Reading an antibody interface on an oxidoreductase

The target is an oxidoreductase from leotiomyceta, a group of fungi; the chain shown may be only one domain of it. Oxidoreductases are enzymes that move electrons between molecules.

Target sequence: MSLPYQKVLLVGATSGIGAALADKLVENGTFVIAAGRRKENLDQFVAKHGNTKAAAAVVDILRLESIPEFAASIIKEHPDLDCVFLNAGV

The site is built mostly from loops: G12 to S15, R37 and R38, D60 to R63, and N87. Helix residues A19 and K39 to K48 border it, and strand residues V58 and V59 contribute a small greasy patch. Positive charge is plentiful, from R37, R38, K39, K48 and R63, while E40 and D60 add negative spots. The binder is an antibody Fv, with chains VH and VL, numbered sequentially along each chain rather than by an antibody scheme.

Starting design, VH then VL: VH: EVKLEESGGGLVQPGGSMKLSCVASGITLSDYDNSWVRQSPEKGLEWVAEISNAGADSATHYAASVKGRFTISRDDSKSSVYLQMNNLRPEDTGIYYCTTENYDYTLETYWGQGTSLTVSS VL: DIVLTQSPASLAVSLGQRATISCRASESEIENLFNFINWFQQRPGQPPKLLIYAGDILESGVPARFSGSGSGTDFSLNIHPMEEDDTAMYFCQQDYSLPFTFGGGTKLEIK

This is the structural model for those sequences.
Amino acid sequence: MSLPYQKVLLVGATSGIGAALADKLVENGTFVIAAGRRKENLDQFVAKHGNTKAAAAVVDILRLESIPEFAASIIKEHPDLDCVFLNAGV
Amino acid sequence: EVKLEESGGGLVQPGGSMKLSCVASGITLSDYDNSWVRQSPEKGLEWVAEISNAGADSATHYAASVKGRFTISRDDSKSSVYLQMNNLRPEDTGIYYCTTENYDYTLETYWGQGTSLTVSS
Amino acid sequence: DIVLTQSPASLAVSLGQRATISCRASESEIENLFNFINWFQQRPGQPPKLLIYAGDILESGVPARFSGSGSGTDFSLNIHPMEEDDTAMYFCQQDYSLPFTFGGGTKLEIK
């Protein structure tokens, strides 16, 4: 299987489908920045996979107007970011 | 209708043990972060322990004041969350609430009615 | 730990007037805690009931006379107009990081 992305930001990664996707991406060799509201759940994700394969960022995705500034801060910290996944909760 | 119902509180001497139970209906507990929150006149509302949702591997966390003495657990087959409390102290006295939270889309939160614990010599 | 300080401890407000309850947070690793501030109402003999989450989003079934505002480390719950049913204890809470912490509470009553 080819892995089209090397480093991704996954928003909505603290439970359910988003958490499962984050795990699968890391297992397939993608560096995942897991983002969501629950800090401890994100920290568990990083502890499980290690900080060479995963990172965490706390954000409240219910505040859509804050996402551009949040994404800019992630790009500054991770200039090699090549994909953003937004887990739609509808 | 979602319902959380706590039980197991009562009177216990310092140094004793007690196990609280919380039975949920209308939800699947492992989709939520599950917590115990206690309330006393002296300390107000105080978060005590959490077991995370299954997507976060059911990780456990404890307030510093109870770490090493209390154990939170979840049994999905019984739709229940438990708090095993050992080496109880007078300052553990209060009303213990079972709570659940899910933050994925909106804040979906539920609180039980509480069960009373008194630790007194 | 993030310490939340509520003021006033007790407040009496005439029917139809505005009640304002303040919540101030200690320093945290983020500068603006607003999106992580929740407000609870507690009537005697009942568990706390969520009124407002994420700073200013009303919980389902909560009337529009309740509102949340603030930024940084300073937050407010406003009740306008004050109604008889609003007599209760009110607590702010942060859910940014464990331990989740609560303010000390504000007793609100009719003047």

The structures and the binding outcomes alike are computed, not measured. Each candidate below is compared with the incumbent, the best design so far, which at first is the starting design. Try guessing each answer before reading on.

1. What happens to binding when the candidate carries VH Y103->Q/VL N35->H, one mutation in CDR-H3 and one in CDR-L1? Prediction: affinity increases, and both mutations are carried forward. VH Y103 lies against target R37 and R38; Q103 keeps those contacts and adds a hydrogen bond to R37. VL N35 hydrogen-bonds to R37 through its backbone and to R63, and touches D60; H35 keeps all this and also rests on R63. Nearby, VH N102 gains a hydrogen bond to S15, and VH D104 gains contacts with G12 and T14. A likely reason is that polar side chains suit this charged surface, though the two mutations are not separated.

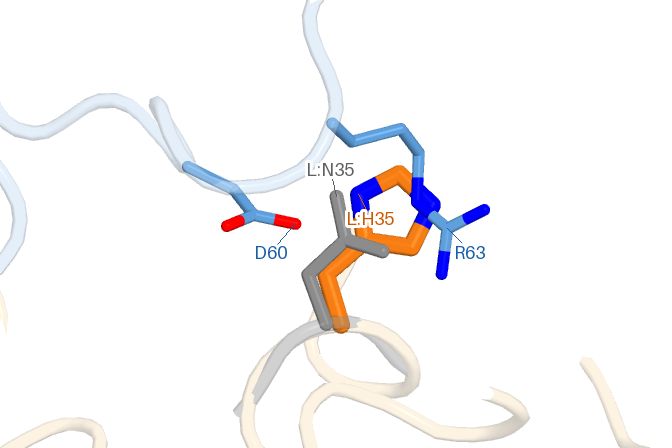
VL N35->H beside target D60 and R63, with the old side chain gray, the new one orange and the target blue. Here and below, any dashes link polar atoms that lie close in one sampled model; the description keeps to bonds found in a majority of the models.

2. How does VH D33->S/N102->R/D104->S, spread over CDR-H1 and CDR-H3, compare with the incumbent? Prediction: affinity decreases by a large margin, so the incumbent stays. D33 forms a salt bridge with target R38 and a hydrogen bond to N41, N102 hydrogen-bonds to S15, and D104 hydrogen-bonds to T14 and S15 while touching G12. The model gives no trustworthy placement for the candidate, so its new contacts cannot be read. Removing two negative charges and adding a positive one probably suits an arginine-rich site badly.

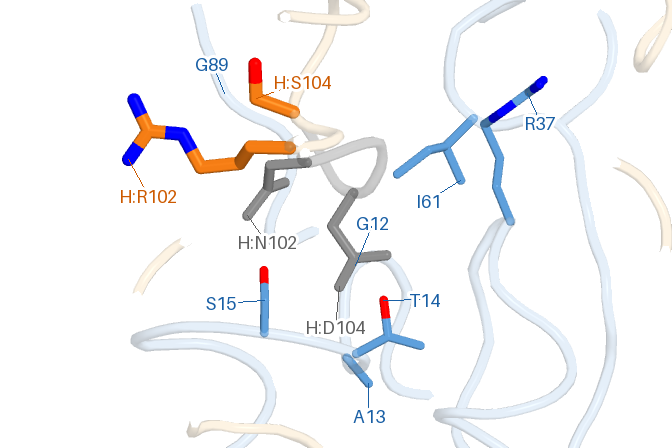
VH N102->R and D104->S laid onto the earlier design's pose, near target G12, A13, T14, S15, R37, I61 and G89.

3. Does VH Q103->H/Y105->E, both in CDR-H3, change the picture? Prediction: affinity is essentially unchanged, and neither mutation is kept. H103 repeats what Q103 does, with a hydrogen bond to target R37 and contact with R37 and R38. Y105 touches A88 and G89, whereas E105 touches only G89. Histidine is also polar, which may be why it can stand in for glutamine here.

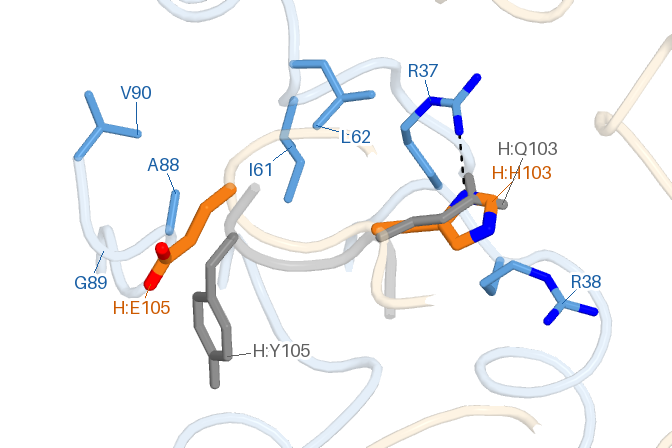
VH Q103->H and Y105->E near target R37, R38, I61, L62, A88, G89 and V90.

4. What should we expect from VH D33->V/VL L98->D, in CDR-H1 and CDR-L3? Prediction: affinity falls sharply, and the incumbent stands. D33 supplies the salt bridge to target R38 and the hydrogen bond to N41, neither of which a valine side chain can make. L98 rests on E40 and hydrogen-bonds to it through its backbone; an aspartate there may bring negative charge towards negative charge. The candidate has no reliable modelled pose, so these reasons remain inferences, and the two mutations cannot be told apart.

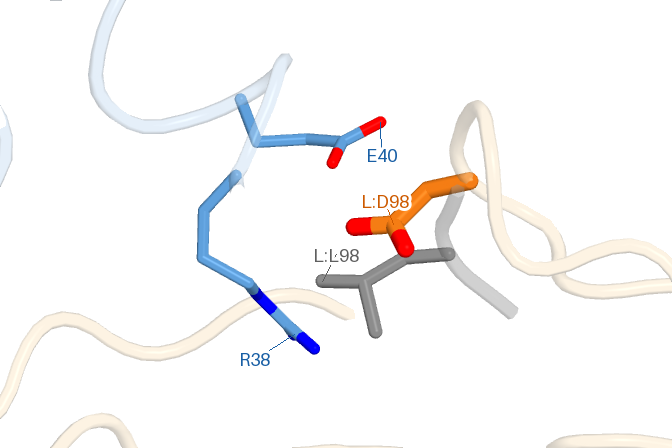
VL L98->D near target R38 and E40.

5. Now take VH A59->V/VL G55->F/I57->F, in CDR-H2 and CDR-L2. Is the candidate better or worse? Prediction: it is expected to enhance affinity, and all three mutations join the incumbent. A59 only grazes target Q44, while V59 settles against it. G55 has no lasting contact, but F55 lies on R63. I57 lightly meets L62, and F57 covers both L62 and R63. VL H35 also gains a hydrogen bond to D60. The larger nonpolar side chains plausibly bury more surface, with aromatic rings sitting well against arginine.

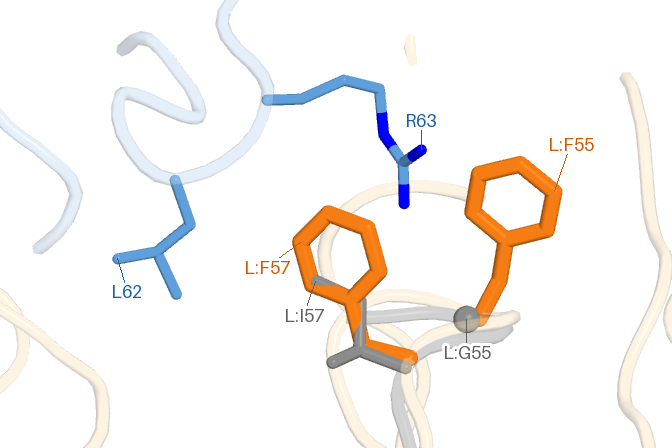
VL G55->F and I57->F near target L62 and R63.

6. Within CDR-H2, what does VH E50->Y/D57->E do? Prediction: affinity decreases greatly, and both mutations are dropped. E50 makes a salt bridge with target R38; Y50 touches R38 and hydrogen-bonds to N41 instead. D57 pairs with K48 and hydrogen-bonds to Q44; E57 keeps the K48 salt bridge but loses Q44 and comes near the like-charged D23. VH D33 also loses its salt bridge with R38, although VH E101 gains one, and the backbones of VL D95 and Y96 add hydrogen bonds to R38. Poorer charge matching is a reasonable explanation.

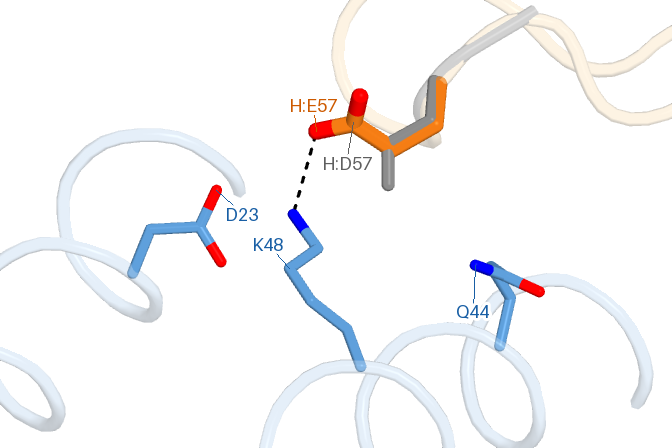
VH D57->E near target D23, Q44 and K48.

7. How does VH A56->T/D104->S/VL S97->Y fare, with changes in CDR-H2, CDR-H3 and CDR-L3? Prediction: it is expected to reduce affinity, so the incumbent is retained. T56 keeps contact with target N41 and adds T14, and Y97 lies on K39, which S97 merely brushes. S104, however, has none of D104's hydrogen bonds to T14 and S15, and makes only faint contact with I61, L62 and G89. VH D57 also loses its close contact with Q44 and K48. The lost polar contacts probably outweigh the new ones.

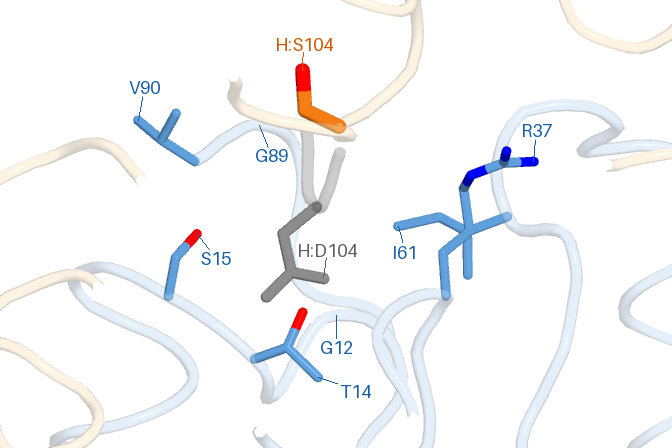
VH D104->S near target G12, T14, S15, R37, I61, G89 and V90.

8. What does VH Y105->M/VL F36->W, in CDR-H3 and CDR-L1, do to the incumbent's binding? Prediction: affinity increases, and both mutations are carried forward. M105 touches target N87 where Y105 touched A88. F36 lies on R37, V58 and D60; W36 keeps these, reaches V59 and adds a hydrogen bond to the backbone of R37. Tryptophan offers a wide aromatic surface plus a polar group, which may suit this mixed patch, but the pair is not tested separately.

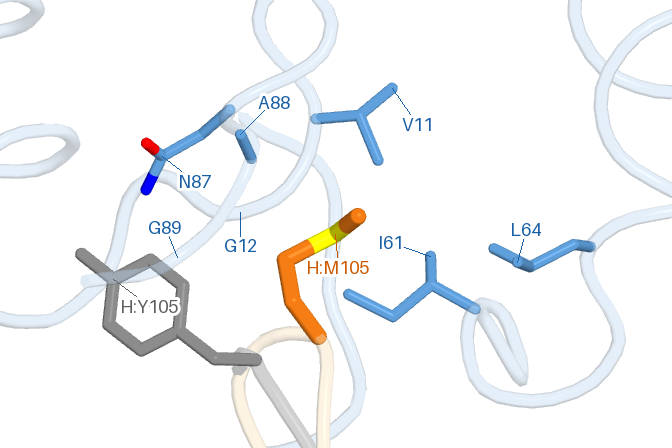
VH Y105->M near target V11, G12, I61, L64, N87, A88 and G89.

9. Would VH G55->P/VL F100->Y, in CDR-H2 and CDR-L3, help or hurt? Prediction: affinity decreases, and the incumbent stays. G55 makes slight contact with target A19 and K48, while P55 sits on G16. F100 lies against R38, and Y100 hydrogen-bonds to it. VH D57 loses its contact with Q44. That loss may contribute, but the contacts do not fully explain the result, since the tyrosine's new hydrogen bond looks favorable by itself.

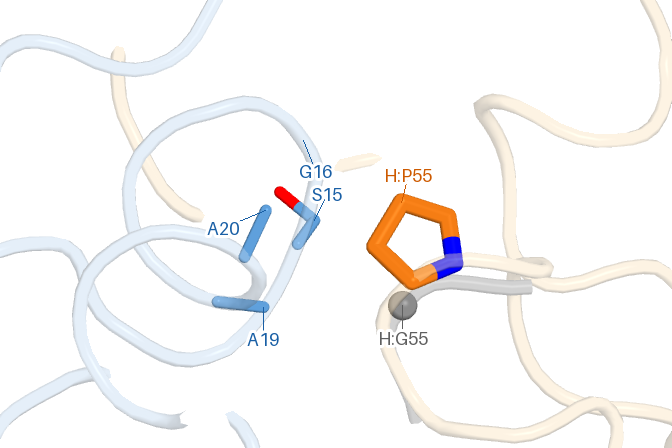
VH G55->P near target S15, G16, A19 and A20.

10. What if VH M105->Y restores the starting residue in CDR-H3 while VL F55->E alters CDR-L2? Prediction: affinity hardly moves, and the incumbent is kept. Y105 returns to target A88 from N87. F55 lies on R63, whereas E55 forms a salt bridge with it. VL Y96 gains contact with K39, and VH D104 loses contact with G12. Opposite charge may replace aromatic contact at R63, though two offsetting effects would look the same.

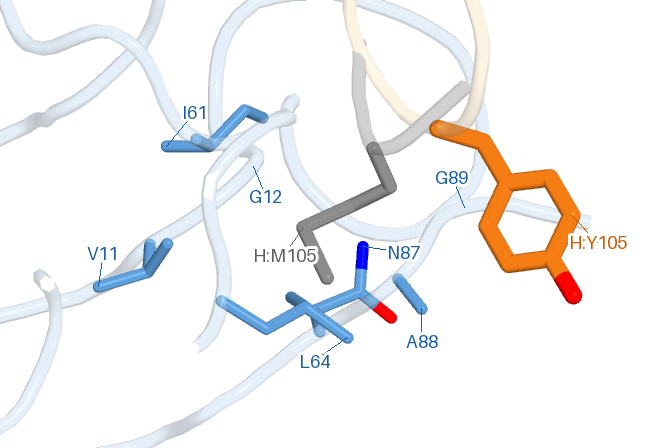
VH M105->Y near target V11, G12, I61, L64, N87, A88 and G89.

11. Consider VH G55->A/VL F57->L/F100->Y, touching CDR-H2, CDR-L2 and CDR-L3. Which way does binding go? Prediction: it is expected to reduce affinity, and none of the three is kept. A55 rests on target S15. L57 only skims L62 and R63, which F57 covers well. Y100 again trades contact with R38 for a hydrogen bond to it. Leucine's smaller, ring-free side chain could account for part of the loss, but the mutations remain tangled together.

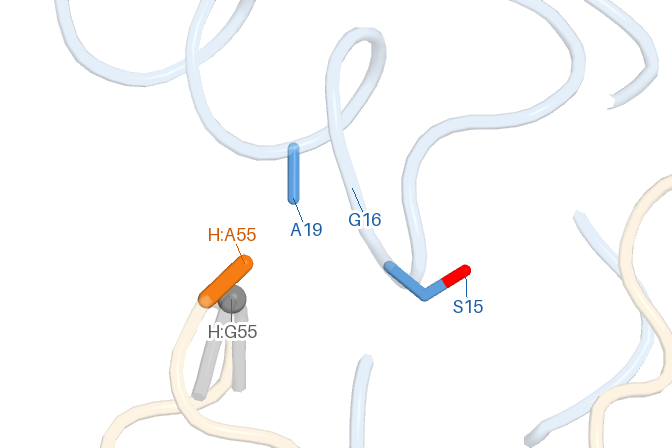
VH G55->A near target S15, G16 and A19.

12. How does VH Q103->F/VL A54->Y, in CDR-H3 and CDR-L2, compare? Prediction: affinity decreases, leaving the incumbent in place. Q103 hydrogen-bonds to target R37 and touches R37 and R38; F103 keeps only the R38 contact. Y54 retains A54's backbone hydrogen bond to R63 and adds contact with R37 and L62. Elsewhere VH N102 loses its hydrogen bond to S15, and VH D104 loses G12 and its bond to the S15 backbone. Phenylalanine's side chain cannot hydrogen-bond as glutamine's does, a probable part of the cost.

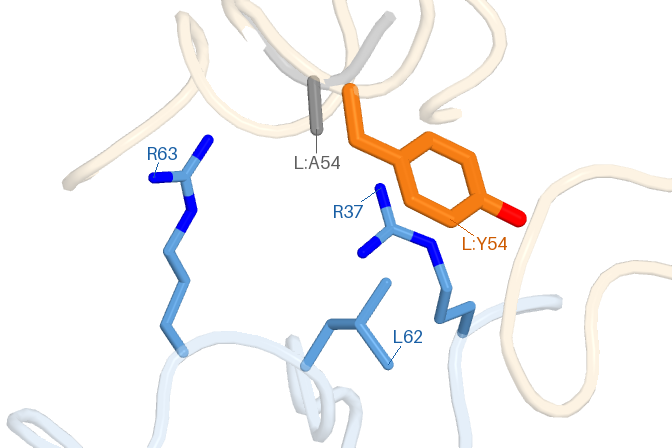
VL A54->Y near target R37, L62 and R63.

13. What follows from VL W36->Y/F55->L/L98->D, across all three light-chain CDRs? Prediction: affinity drops by a large margin, and the incumbent holds. Y36 keeps the hydrogen bond to the target R37 backbone and contact with R37, but loses V58, V59 and D60. L55 hardly meets R63. D98 gains a salt bridge with R38 and keeps the backbone bond to E40, yet its charge sits close to that same acid. VH H61 loses E40, and VH Q103 loses contact with R37. Less aromatic surface and a charge clash both fit, without being separable.

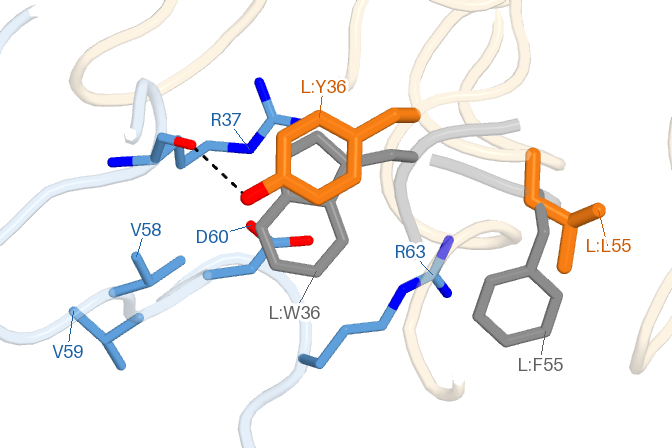
VL W36->Y and F55->L near target R37, V58, V59, D60 and R63.

14. Does VH G55->Q/D104->N/VL Y96->M, in CDR-H2, CDR-H3 and CDR-L3, improve on the incumbent? Prediction: no; affinity decreases greatly. Q55 reaches target G16, A19 and A20. N104 keeps contact with G12 and hydrogen bonds to S15, and adds one to T14. Y96 rests on V58, but M96 gives that up for glancing contact with R37, K39 and E40. Losing the aromatic contact may matter, yet the contacts do not explain so large a drop.

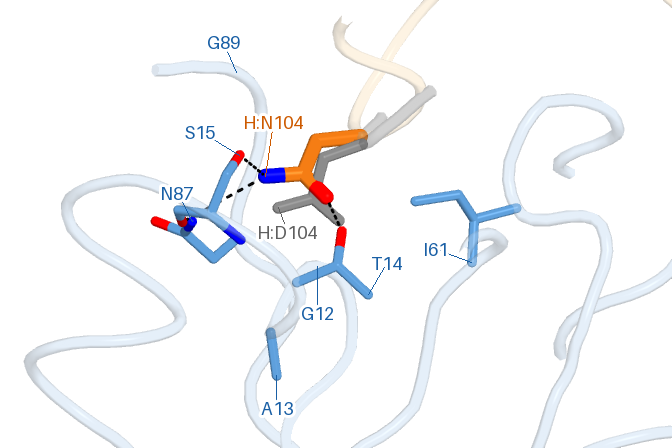
VH D104->N near target G12, A13, T14, S15, I61, N87 and G89.

15. What is the effect of VH S52->Y/VL Y53->L/S97->G, in CDR-H2, the light-chain framework and CDR-L3? Prediction: affinity decreases greatly, and the incumbent remains. Y52 gains contact with target E40 and N41 and a hydrogen bond to N41. L53 loses L62, and G97 barely meets E40. VH A56 loses N41, while VH D57 loses close contact with Q44 and K48. New contacts, including a salt bridge from VH E101 to R38, do not compensate. The bulky tyrosine may crowd its CDR-H2 neighbours.

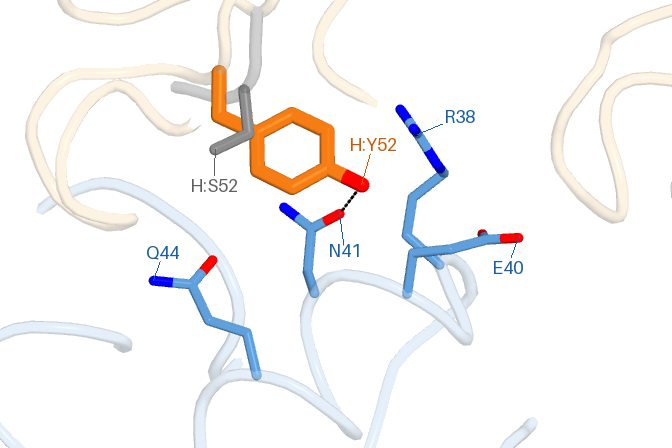
VH S52->Y near target R38, E40, N41 and Q44.

16. Finally, how does VH G55->Y/VL F100->N, in CDR-H2 and CDR-L3, perform? Prediction: it is expected to reduce affinity strongly, so neither mutation is kept. Y55 spreads over target S15, G16, A19 and A20, far more than G55 touches. N100 loses F100's contact with R38 and finds no stable partner. A small polar side chain probably cannot replace the ring, but the share owed to Y55 is unknown.

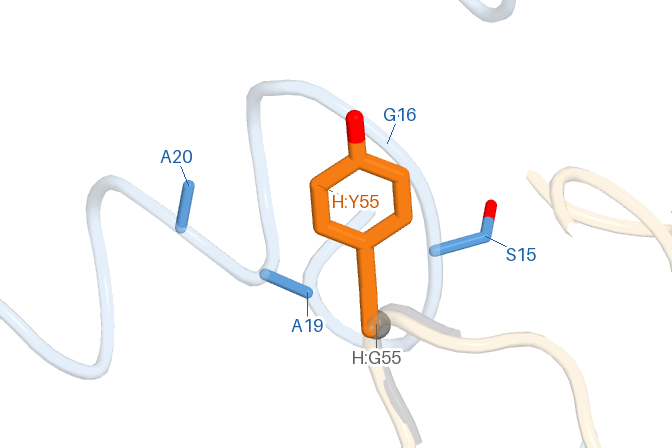
VH G55->Y near target S15, G16, A19 and A20.

The incumbent from candidate 8 is therefore the overall best, with predicted affinity far above the start. It carries VH A59->V/Y103->Q/Y105->M and VL N35->H/F36->W/G55->F/I57->F.

Final design, VH then VL: VH: EVKLEESGGGLVQPGGSMKLSCVASGITLSDYDNSWVRQSPEKGLEWVAEISNAGADSVTHYAASVKGRFTISRDDSKSSVYLQMNNLRPEDTGIYYCTTENQDMTLETYWGQGTSLTVSS VL: DIVLTQSPASLAVSLGQRATISCRASESEIENLFHWINWFQQRPGQPPKLLIYAFDFLESGVPARFSGSGSGTDFSLNIHPMEEDDTAMYFCQQDYSLPFTFGGGTKLEIK

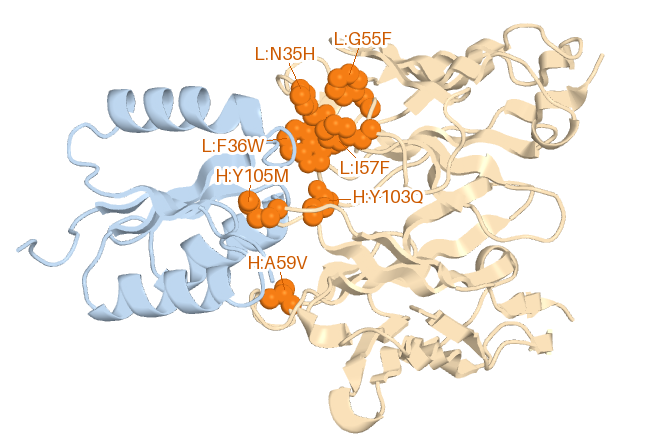
The whole final complex, target pale blue and binder pale orange, with side chains that differ from the start as orange spheres.

What does this target want from a binder? The predictions favor negative charge facing its arginines and lysines: VH D33 and E50 at R38, VH D57 at K48, and VL D56 at R63 and D95 at R37, though the last two are never varied. VH D104 appears best left as aspartate for the G12 to S15 loop, since serine and asparagine both appear only in weaker candidates. At VH 103, a polar residue that can hydrogen-bond to R37 is favored: glutamine or histidine, rather than phenylalanine.

On the light chain, aromatic residues are favored at 36, over R37 and the V58 to D60 stretch, and at 57, over L62 and R63. Position 55 seems to accept phenylalanine or glutamate against R63. VL H35 suits D60 and R63, and F100 seems best kept against R38. VH 105 looks tolerant.

The predictions advise against acid at VL 98, near E40, and against replacing VH G55: all four substitutes appear in weaker candidates, despite often gaining contacts. Because those mutations always came with others, these last cautions are leads, not proofs.